Student: The target is a MoaD/ThiS family protein from Chloroflexota: MPSFRIPTPLRPYTGSKAEIAVAGDTVGAALQDLTRQYPDLHKHLYAESGELRSFVNIFLDQENVRFLQGTATAVKESDQLRIVPSMAGGQEIFPRIHANHAKIKIELAEIREIGG

The starting minibinder is: SRRIRRIFEVLKQGYDPEMVDMFMRMVLRAAERGDEREVRRLFERRRFIYNPEILDMMREIVLQDMRQ

Backbone model:
């Protein structure tokens, strides 16, 4: 069965499990099976419209499915899917992350200056 | 390369370490091959996940490192 790798902030909603086996031959079917198994995830992944929230990204192995066929992307038995919230819209999941952007930029500038 | 690994360790201060490690491994593989086109593609395709200004800084450092 394919599996979903669950990001740390969502693990309270999957019984603390980091990886969940799912059924389905497309990304959309796999997501439906995931939220069927763990209904408390649904509101974190889907808007009231029934569409995935714009800040929720799904990776099939190493590629964001937005660059493939989206939720229609085919999924094989050996595939690993990942849920990856974007920083732009991920404040509900990662409320303190944006404070680190300034520190990150400072440290990167220092590394660039030393090597440059 | 140590510089490439260092900038990805810095990125973990604001982002999920498992995602950052996956990204780093792909960048390191592309850098080892001298594949600047793949490095640019990897960074461009992640602008929806990471802060774009941070990505631009990191890409510059990776490309600079590859050219030395």
């Amino acid at each position: 069965m394919p599996s979903f790798r669950i990001p740390t902030p969502l693990r309270p909603y999957t019984g603390s499990k980091a990886e969940i086996a799912v059924a389905g031959d497309t990304v959309g079917a796999a997501l439906q099976d995931l939220t069927r198994q763990y209904p408390d995830l649904h509101k974190h992944l889907y808007a009231e419209s029934g569409e995935l929230r714009s800040f929720v990204n799904i990776f099939l192995d190493q590629e964001n499915v937005r660059f493939l066929q989206g939720t229609a992307t085919a999924v094989k038995e050996s595939d690993q899917l990942r849920i990856v919230p974007s920083m732009a819209g991920g404040q509900e999941i990662f409320p303190r992350i944006h404070a680190n952007h300034a520190k990150i930029k400072i440290e990167l500038a220092e590394i660039r200056e030393i090597g440059g | 390369s140590r510089r490439i690994r260092r900038i990805f360790e810095v990125l973990k201060q604001g982002y999920d370490p498992e995602m950052v490690d996956m990204f780093m491994r792909m960048v390191l593989r592309a850098a080892e091959r001298g594949d600047e086109r793949e490095v640019r593609r990897l960074f461009e395709r992640r602008r929806f996940i990471y802060n774009p200004e941070i990505l631009d800084m990191m890409r510059e450092i990776v490309l600079q490192d590859m050219r030395q």

None of these binders has been made or tested, so every structure and outcome is a prediction.

How do R to F at position 6, L to A at position 11 and R to I at position 46 alter the way the binder recognises the target?

Tutor: Predicted recognition worsens greatly, so the starting design stays the current lead. Binder R6, in helix 1, forms a salt bridge with target E107, and binder R46, in helix 3, hydrogen-bonds to the backbone of target Q62. Neither new side chain can do that. Binder L11 only grazes target I104. The variant has no reliable placement, so the cause is uncertain.

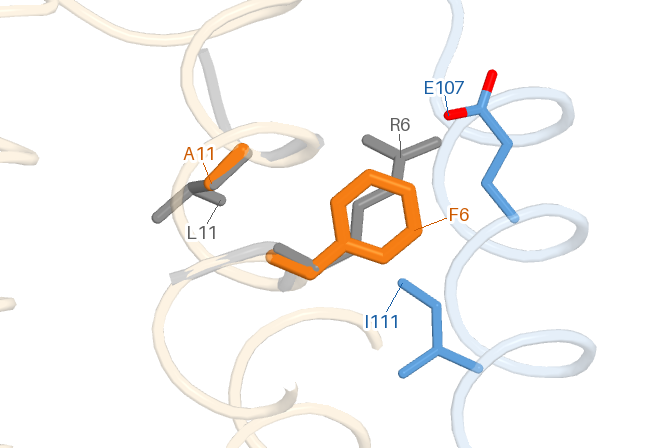
R to F at position 6 and L to A at position 11 near target E107 and I111, with old side chains gray, new ones orange and target residues blue. In every panel, a dashed line is a polar contact in that particular model; a bond that most other predictions lack is treated as absent in the text.

Student: Would R to Y at position 6, R to K at position 45 and Q to M at position 68 help or hurt the interaction?

Tutor: Hurt, badly, in the prediction. Binder R45, in helix 3, pairs with target E63 and rests against target F67, while binder Q68 has no lasting contact. Lysine keeps the charge but lacks arginine's flat guanidinium group. That may matter, but position 6 also loses its charge, and the new contacts are unclear.

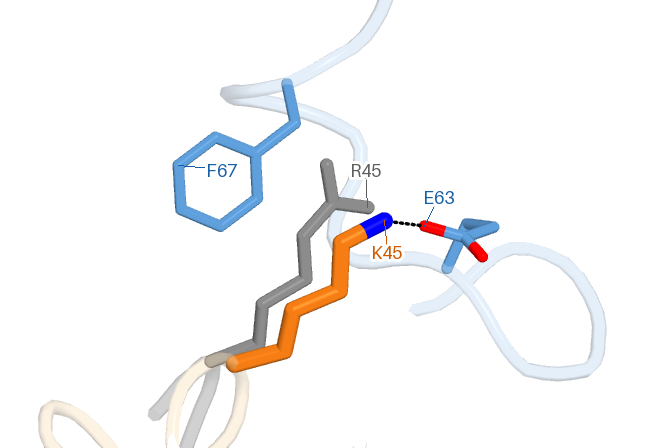
R to K at position 45, near target E63 and F67.

Student: With Q to K at position 13, M to F at position 19 and Q to E at position 64, would binding suffer?

Tutor: No, it is expected to hold steady, and the swaps are not kept. Binder K13 trades a hydrogen bond to target E107 for a salt bridge. Binder F19 meets target F59 and V84, as methionine does. Binder E64 gains a salt bridge to target R112 while binder E60 loses its own, perhaps an even exchange.

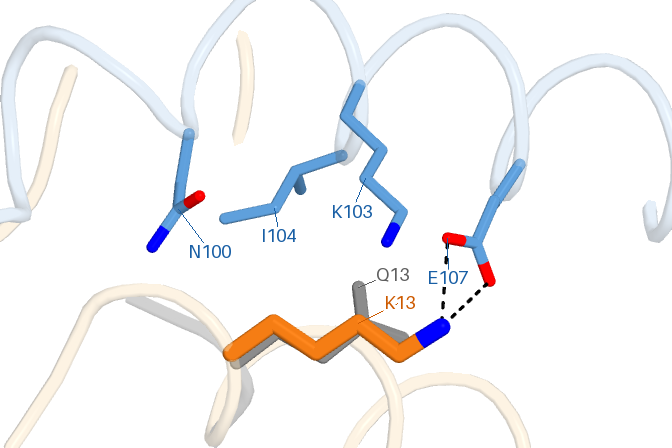
Q to K at position 13, near target N100, I104 and E107.

Student: Tell me whether the variant with R to M at position 45 and F to I at position 48 gains or loses affinity.

Tutor: It loses predicted affinity. Methionine cannot form the salt bridge to target E63, and isoleucine removes the ring lying against target R66. Either could be responsible, and there is no dependable bound structure to consult.

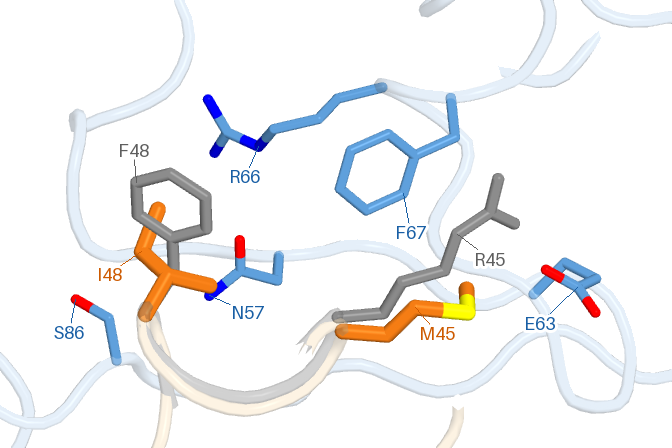
R to M at position 45 and F to I at position 48, near target E63, R66 and F67.

Student: Is the binder worse than the current lead after R to F at position 3, I to F at position 49 and Q to I at position 68?

Tutor: Yes, it is predicted to bind far worse. Binder R3 touches target G115. Binder I49 nestles against target N57, F59 and V84, with a backbone hydrogen bond to target M87. A ring might crowd that spot, though this is a guess, with the swaps combined and the variant's placement uncertain.

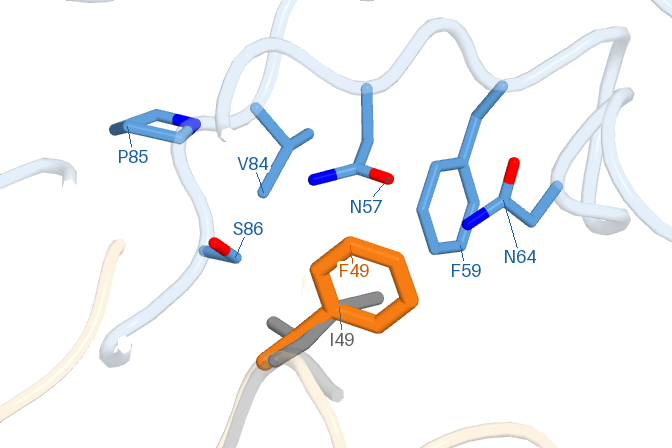
I to F at position 49, near target N57, F59 and V84.

Student: How do M to D at position 58 and E to G at position 60 alter recognition?

Tutor: Predicted recognition is essentially unchanged, so the current lead stands. In helix 4, binder D58 still touches target L108, while binder G60 gives up the salt bridge to target R112. New contacts elsewhere, such as binder I61 with target L108, may compensate.

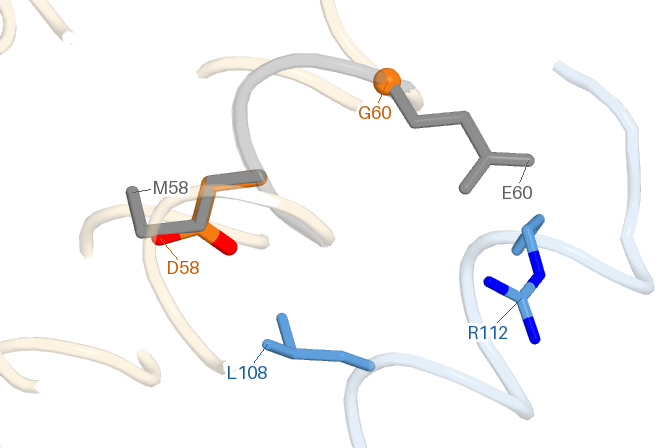
M to D at position 58 and E to G at position 60, near target L108 and R112.

Student: Would M to E at position 22, R to N at position 45 and F to W at position 48 help or hurt?

Tutor: They are predicted to hurt. Binder M22, in helix 2, lies against target F59 and Q62, where a charge may be unwelcome. Asparagine cannot form a salt bridge with target E63, and tryptophan adds bulk by target R66. No trustworthy complex emerges to separate these possibilities.

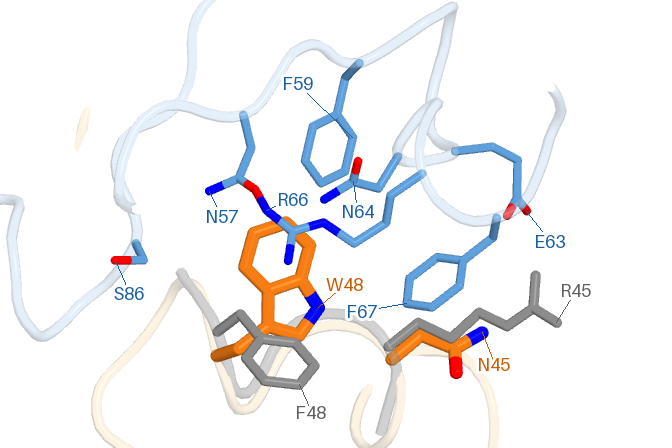
R to N at position 45 and F to W at position 48, near target E63, R66 and F67.

Student: With M to L at position 58 and Q to L at position 64, would binding suffer?

Tutor: No, modelled binding holds steady, and neither swap is kept. Binder L58 preserves the hydrophobic contact with target L108. Binder Q64 only brushes target R112, so probably little is lost when leucine makes no lasting contact.

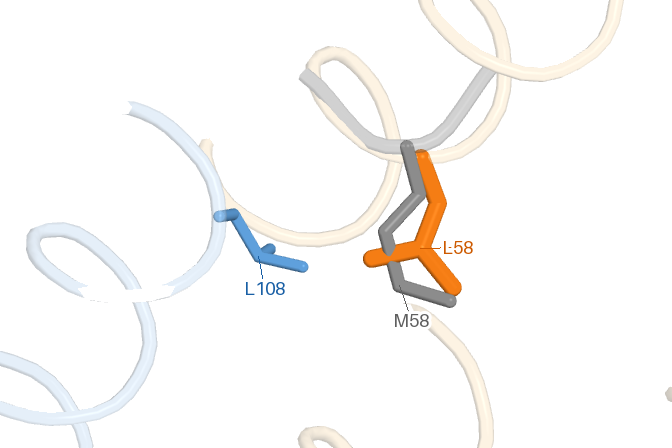
M to L at position 58, near target L108.

Student: Does Q to R at position 13 alone gain or lose affinity?

Tutor: Neither; computed affinity is about the same, and the current lead stays. Arginine forms a salt bridge with target E107 in place of a hydrogen bond, but contacts with target N100 and I104 disappear.

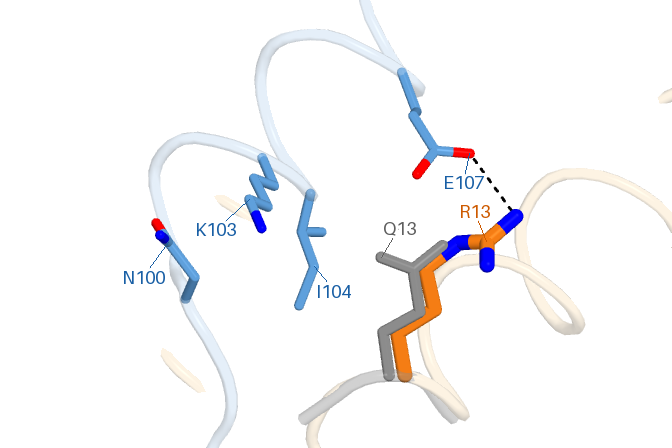
Q to R at position 13, near target N100, I104 and E107.

Student: Is the binder worse after R to L at position 3, R to N at position 45 and Q to V at position 64?

Tutor: Yes, it is predicted to bind worse, with no clear bound arrangement. Binder R3 touches target G115 and binder Q64 hardly reaches the target. Every round replacing binder R45 has fared poorly, which suggests its hold on target E63 and F67 matters, although it never changes alone.

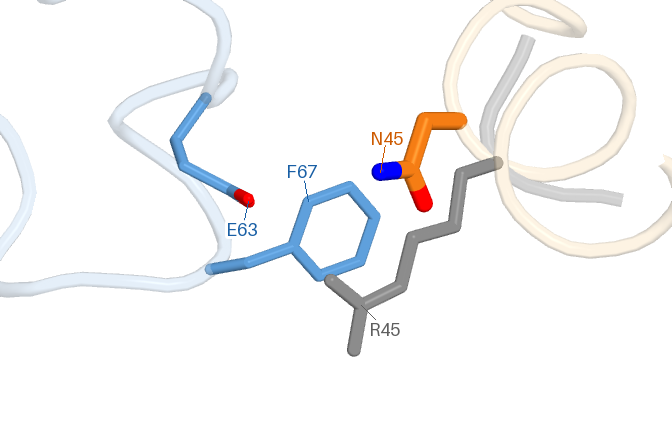
R to N at position 45, near target E63 and F67.

Student: How do R to L at position 6, I to V at position 7 and I to V at position 54 alter recognition?

Tutor: Modelled recognition is about the same, so none carries forward. Binder V7 still meets target L108 and I111, and binder V54 keeps target I104 and K105 while losing H101. Binder L6 drops the salt bridge to target E107, so losing that bridge alone seems unlikely to explain the first two rounds.

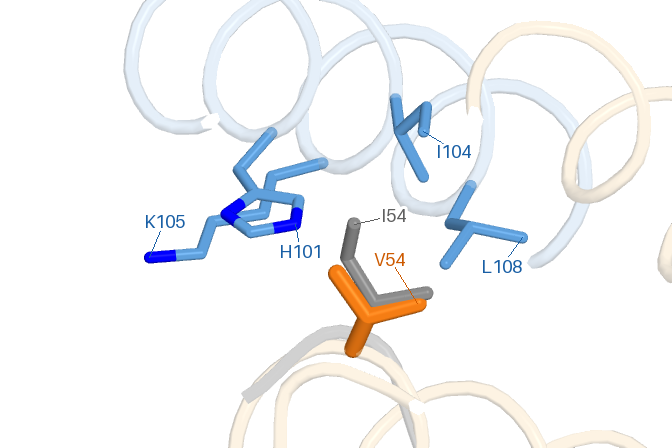
I to V at position 54, near target H101, I104 and K105.

Student: Would Q to Y at position 64 help or hurt?

Tutor: Neither, really, in the prediction, and it is not kept. Glutamine skims target R112 and tyrosine finds no stable partner, suggesting this end of helix 4 is peripheral.

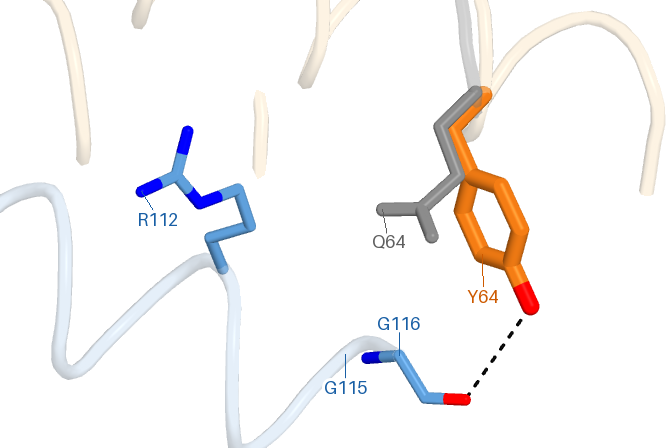
Q to Y at position 64, near target R112, G115 and G116.

Student: If M to V at position 19 were made, would binding suffer?

Tutor: No, predicted binding actually improves, and this becomes the current lead. In helix 2, binder V19 keeps target V84 but no longer reaches target F59. A compact side chain may fit more easily, but the contacts alone don't explain the gain.

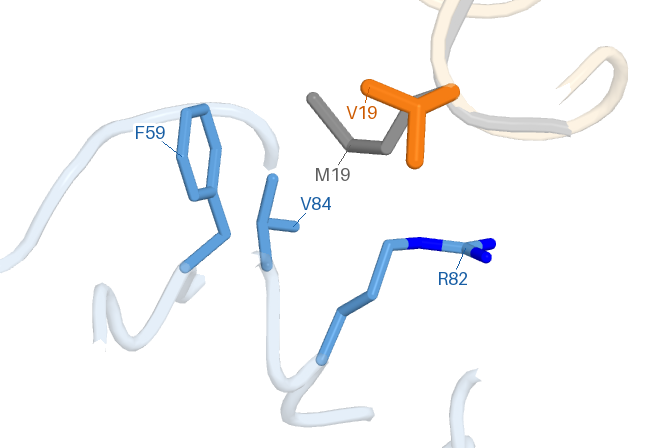
M to V at position 19, near target F59, R82 and V84.

Student: Tell me whether adding M to L at position 26 and R to W at position 46 gains or loses affinity.

Tutor: It gains a great deal of predicted affinity, and both swaps join the current lead. Binder L26 touches target Q62 as methionine does. Binder W46 exchanges a hydrogen bond to the backbone of target Q62 for contact with target F59. Covering that aromatic ring is a plausible benefit, but neither swap is tried alone.

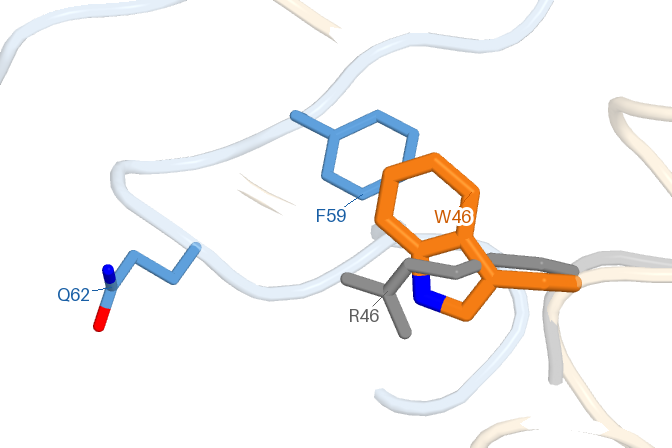
R to W at position 46, near target F59 and Q62.

Student: Is the binder worse than the current lead after M to N at position 22?

Tutor: Yes, it is expected to bind worse. The shorter, polar asparagine loses target F59 and scarcely reaches target Q62 and R82. Binder Y15 also shifts from target M87 and H101 to V84 and P85. Position 22 appears to need hydrophobic reach.

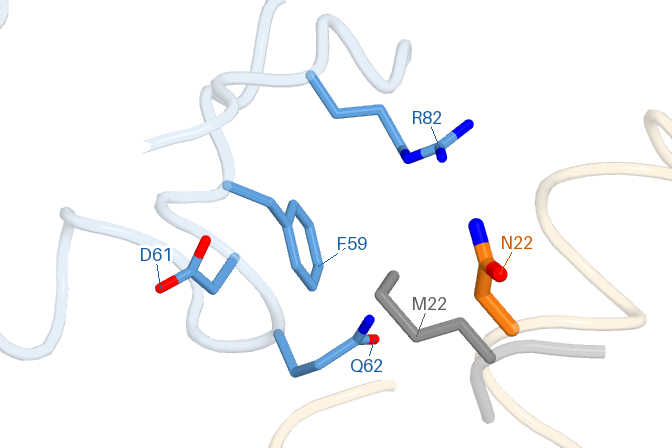
M to N at position 22, near target F59, Q62 and R82.

Student: How does Q to R at position 13 alter recognition in the current lead?

Tutor: Predicted recognition is again unchanged, so glutamine stays. A hydrogen bond to target E107 becomes a salt bridge, which may gain little because charged groups must shed water to pair.

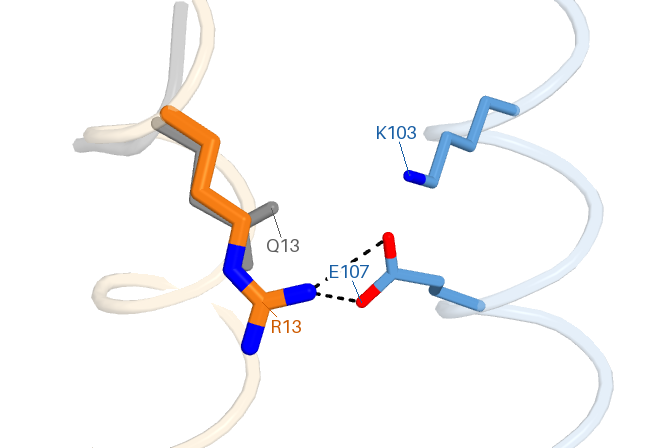
Q to R at position 13, near target K103 and E107.

Student: Would Q to R at position 13, M to I at position 57 and D to E at position 65 together help or hurt?

Tutor: They are predicted to help, and all three enter the current lead. Binder R13 pairs with target E107. In helix 4, binder I57 keeps target K105 and L108 but loses A109, and position 65 has no steady contact either way. Binder R3 and E60 add packing against target G116 and R112, respectively. Since the arginine swap alone is neutral, the gain probably involves the others or the combination.

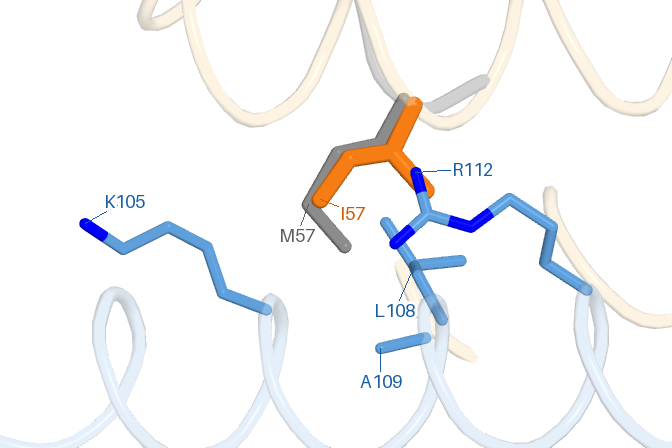
M to I at position 57, near target K105, L108 and A109.

Student: With E to R at position 18 and I to V at position 61, would binding suffer?

Tutor: Yes, predicted binding suffers. Binder E18, in helix 2, forms salt bridges with target R5 and R82, whereas arginine puts positive charge near target R5 and R11. Repulsion is a likely cause, though binder V61 also loses target I111 while keeping R112.

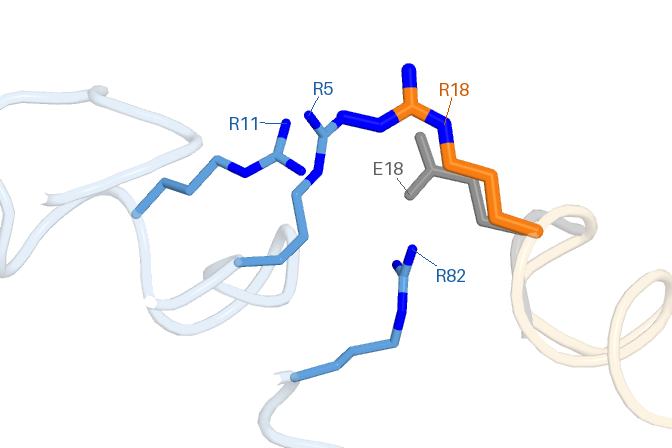
E to R at position 18, near target R5, R11 and R82.

Student: Which design is best overall?

Tutor: The current lead, predicted to bind far better than the start, with a confidently modelled interface. It carries Q to R at position 13, M to V at position 19, M to L at position 26, R to W at position 46, M to I at position 57 and D to E at position 65.

Its sequence is: SRRIRRIFEVLKRGYDPEVVDMFMRLVLRAAERGDEREVRRLFERWRFIYNPEILDIMREIVLQEMRQ

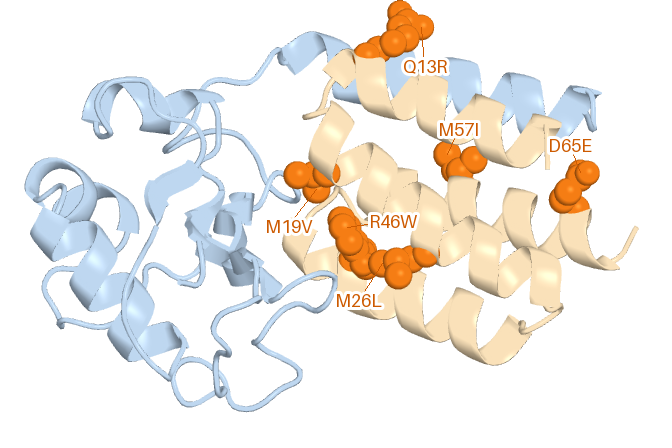
The whole final complex, with the target pale blue, the binder pale orange and side chains that differ from the start as orange spheres.

Student: What does this target want from a binder?

Tutor: The predictions favor hydrophobic cover on two surfaces. On the target's strands, F59 and V84 suit a binder with compact V19, long M22, aromatic W46 and branched I49, whose backbone also bonds to target M87 and A88. The target helix bearing I104, L108 and I111 suits aliphatic side chains at binder positions 7, 10, 54, 57 and 61.

Around these, they favor complementary charges, especially an acid at binder position 18 for target R5 and R82, and arginine at binder position 45 for target E63 and F67. Binder positions 13, 58, 60 and 64 appear tolerant.

The clearest thing to avoid is a short polar side chain at binder position 22. On evidence from combined swaps only, the predictions also disfavor positive charge at binder position 18, replacing binder R45, and aromatic rings at binder positions 6 and 49.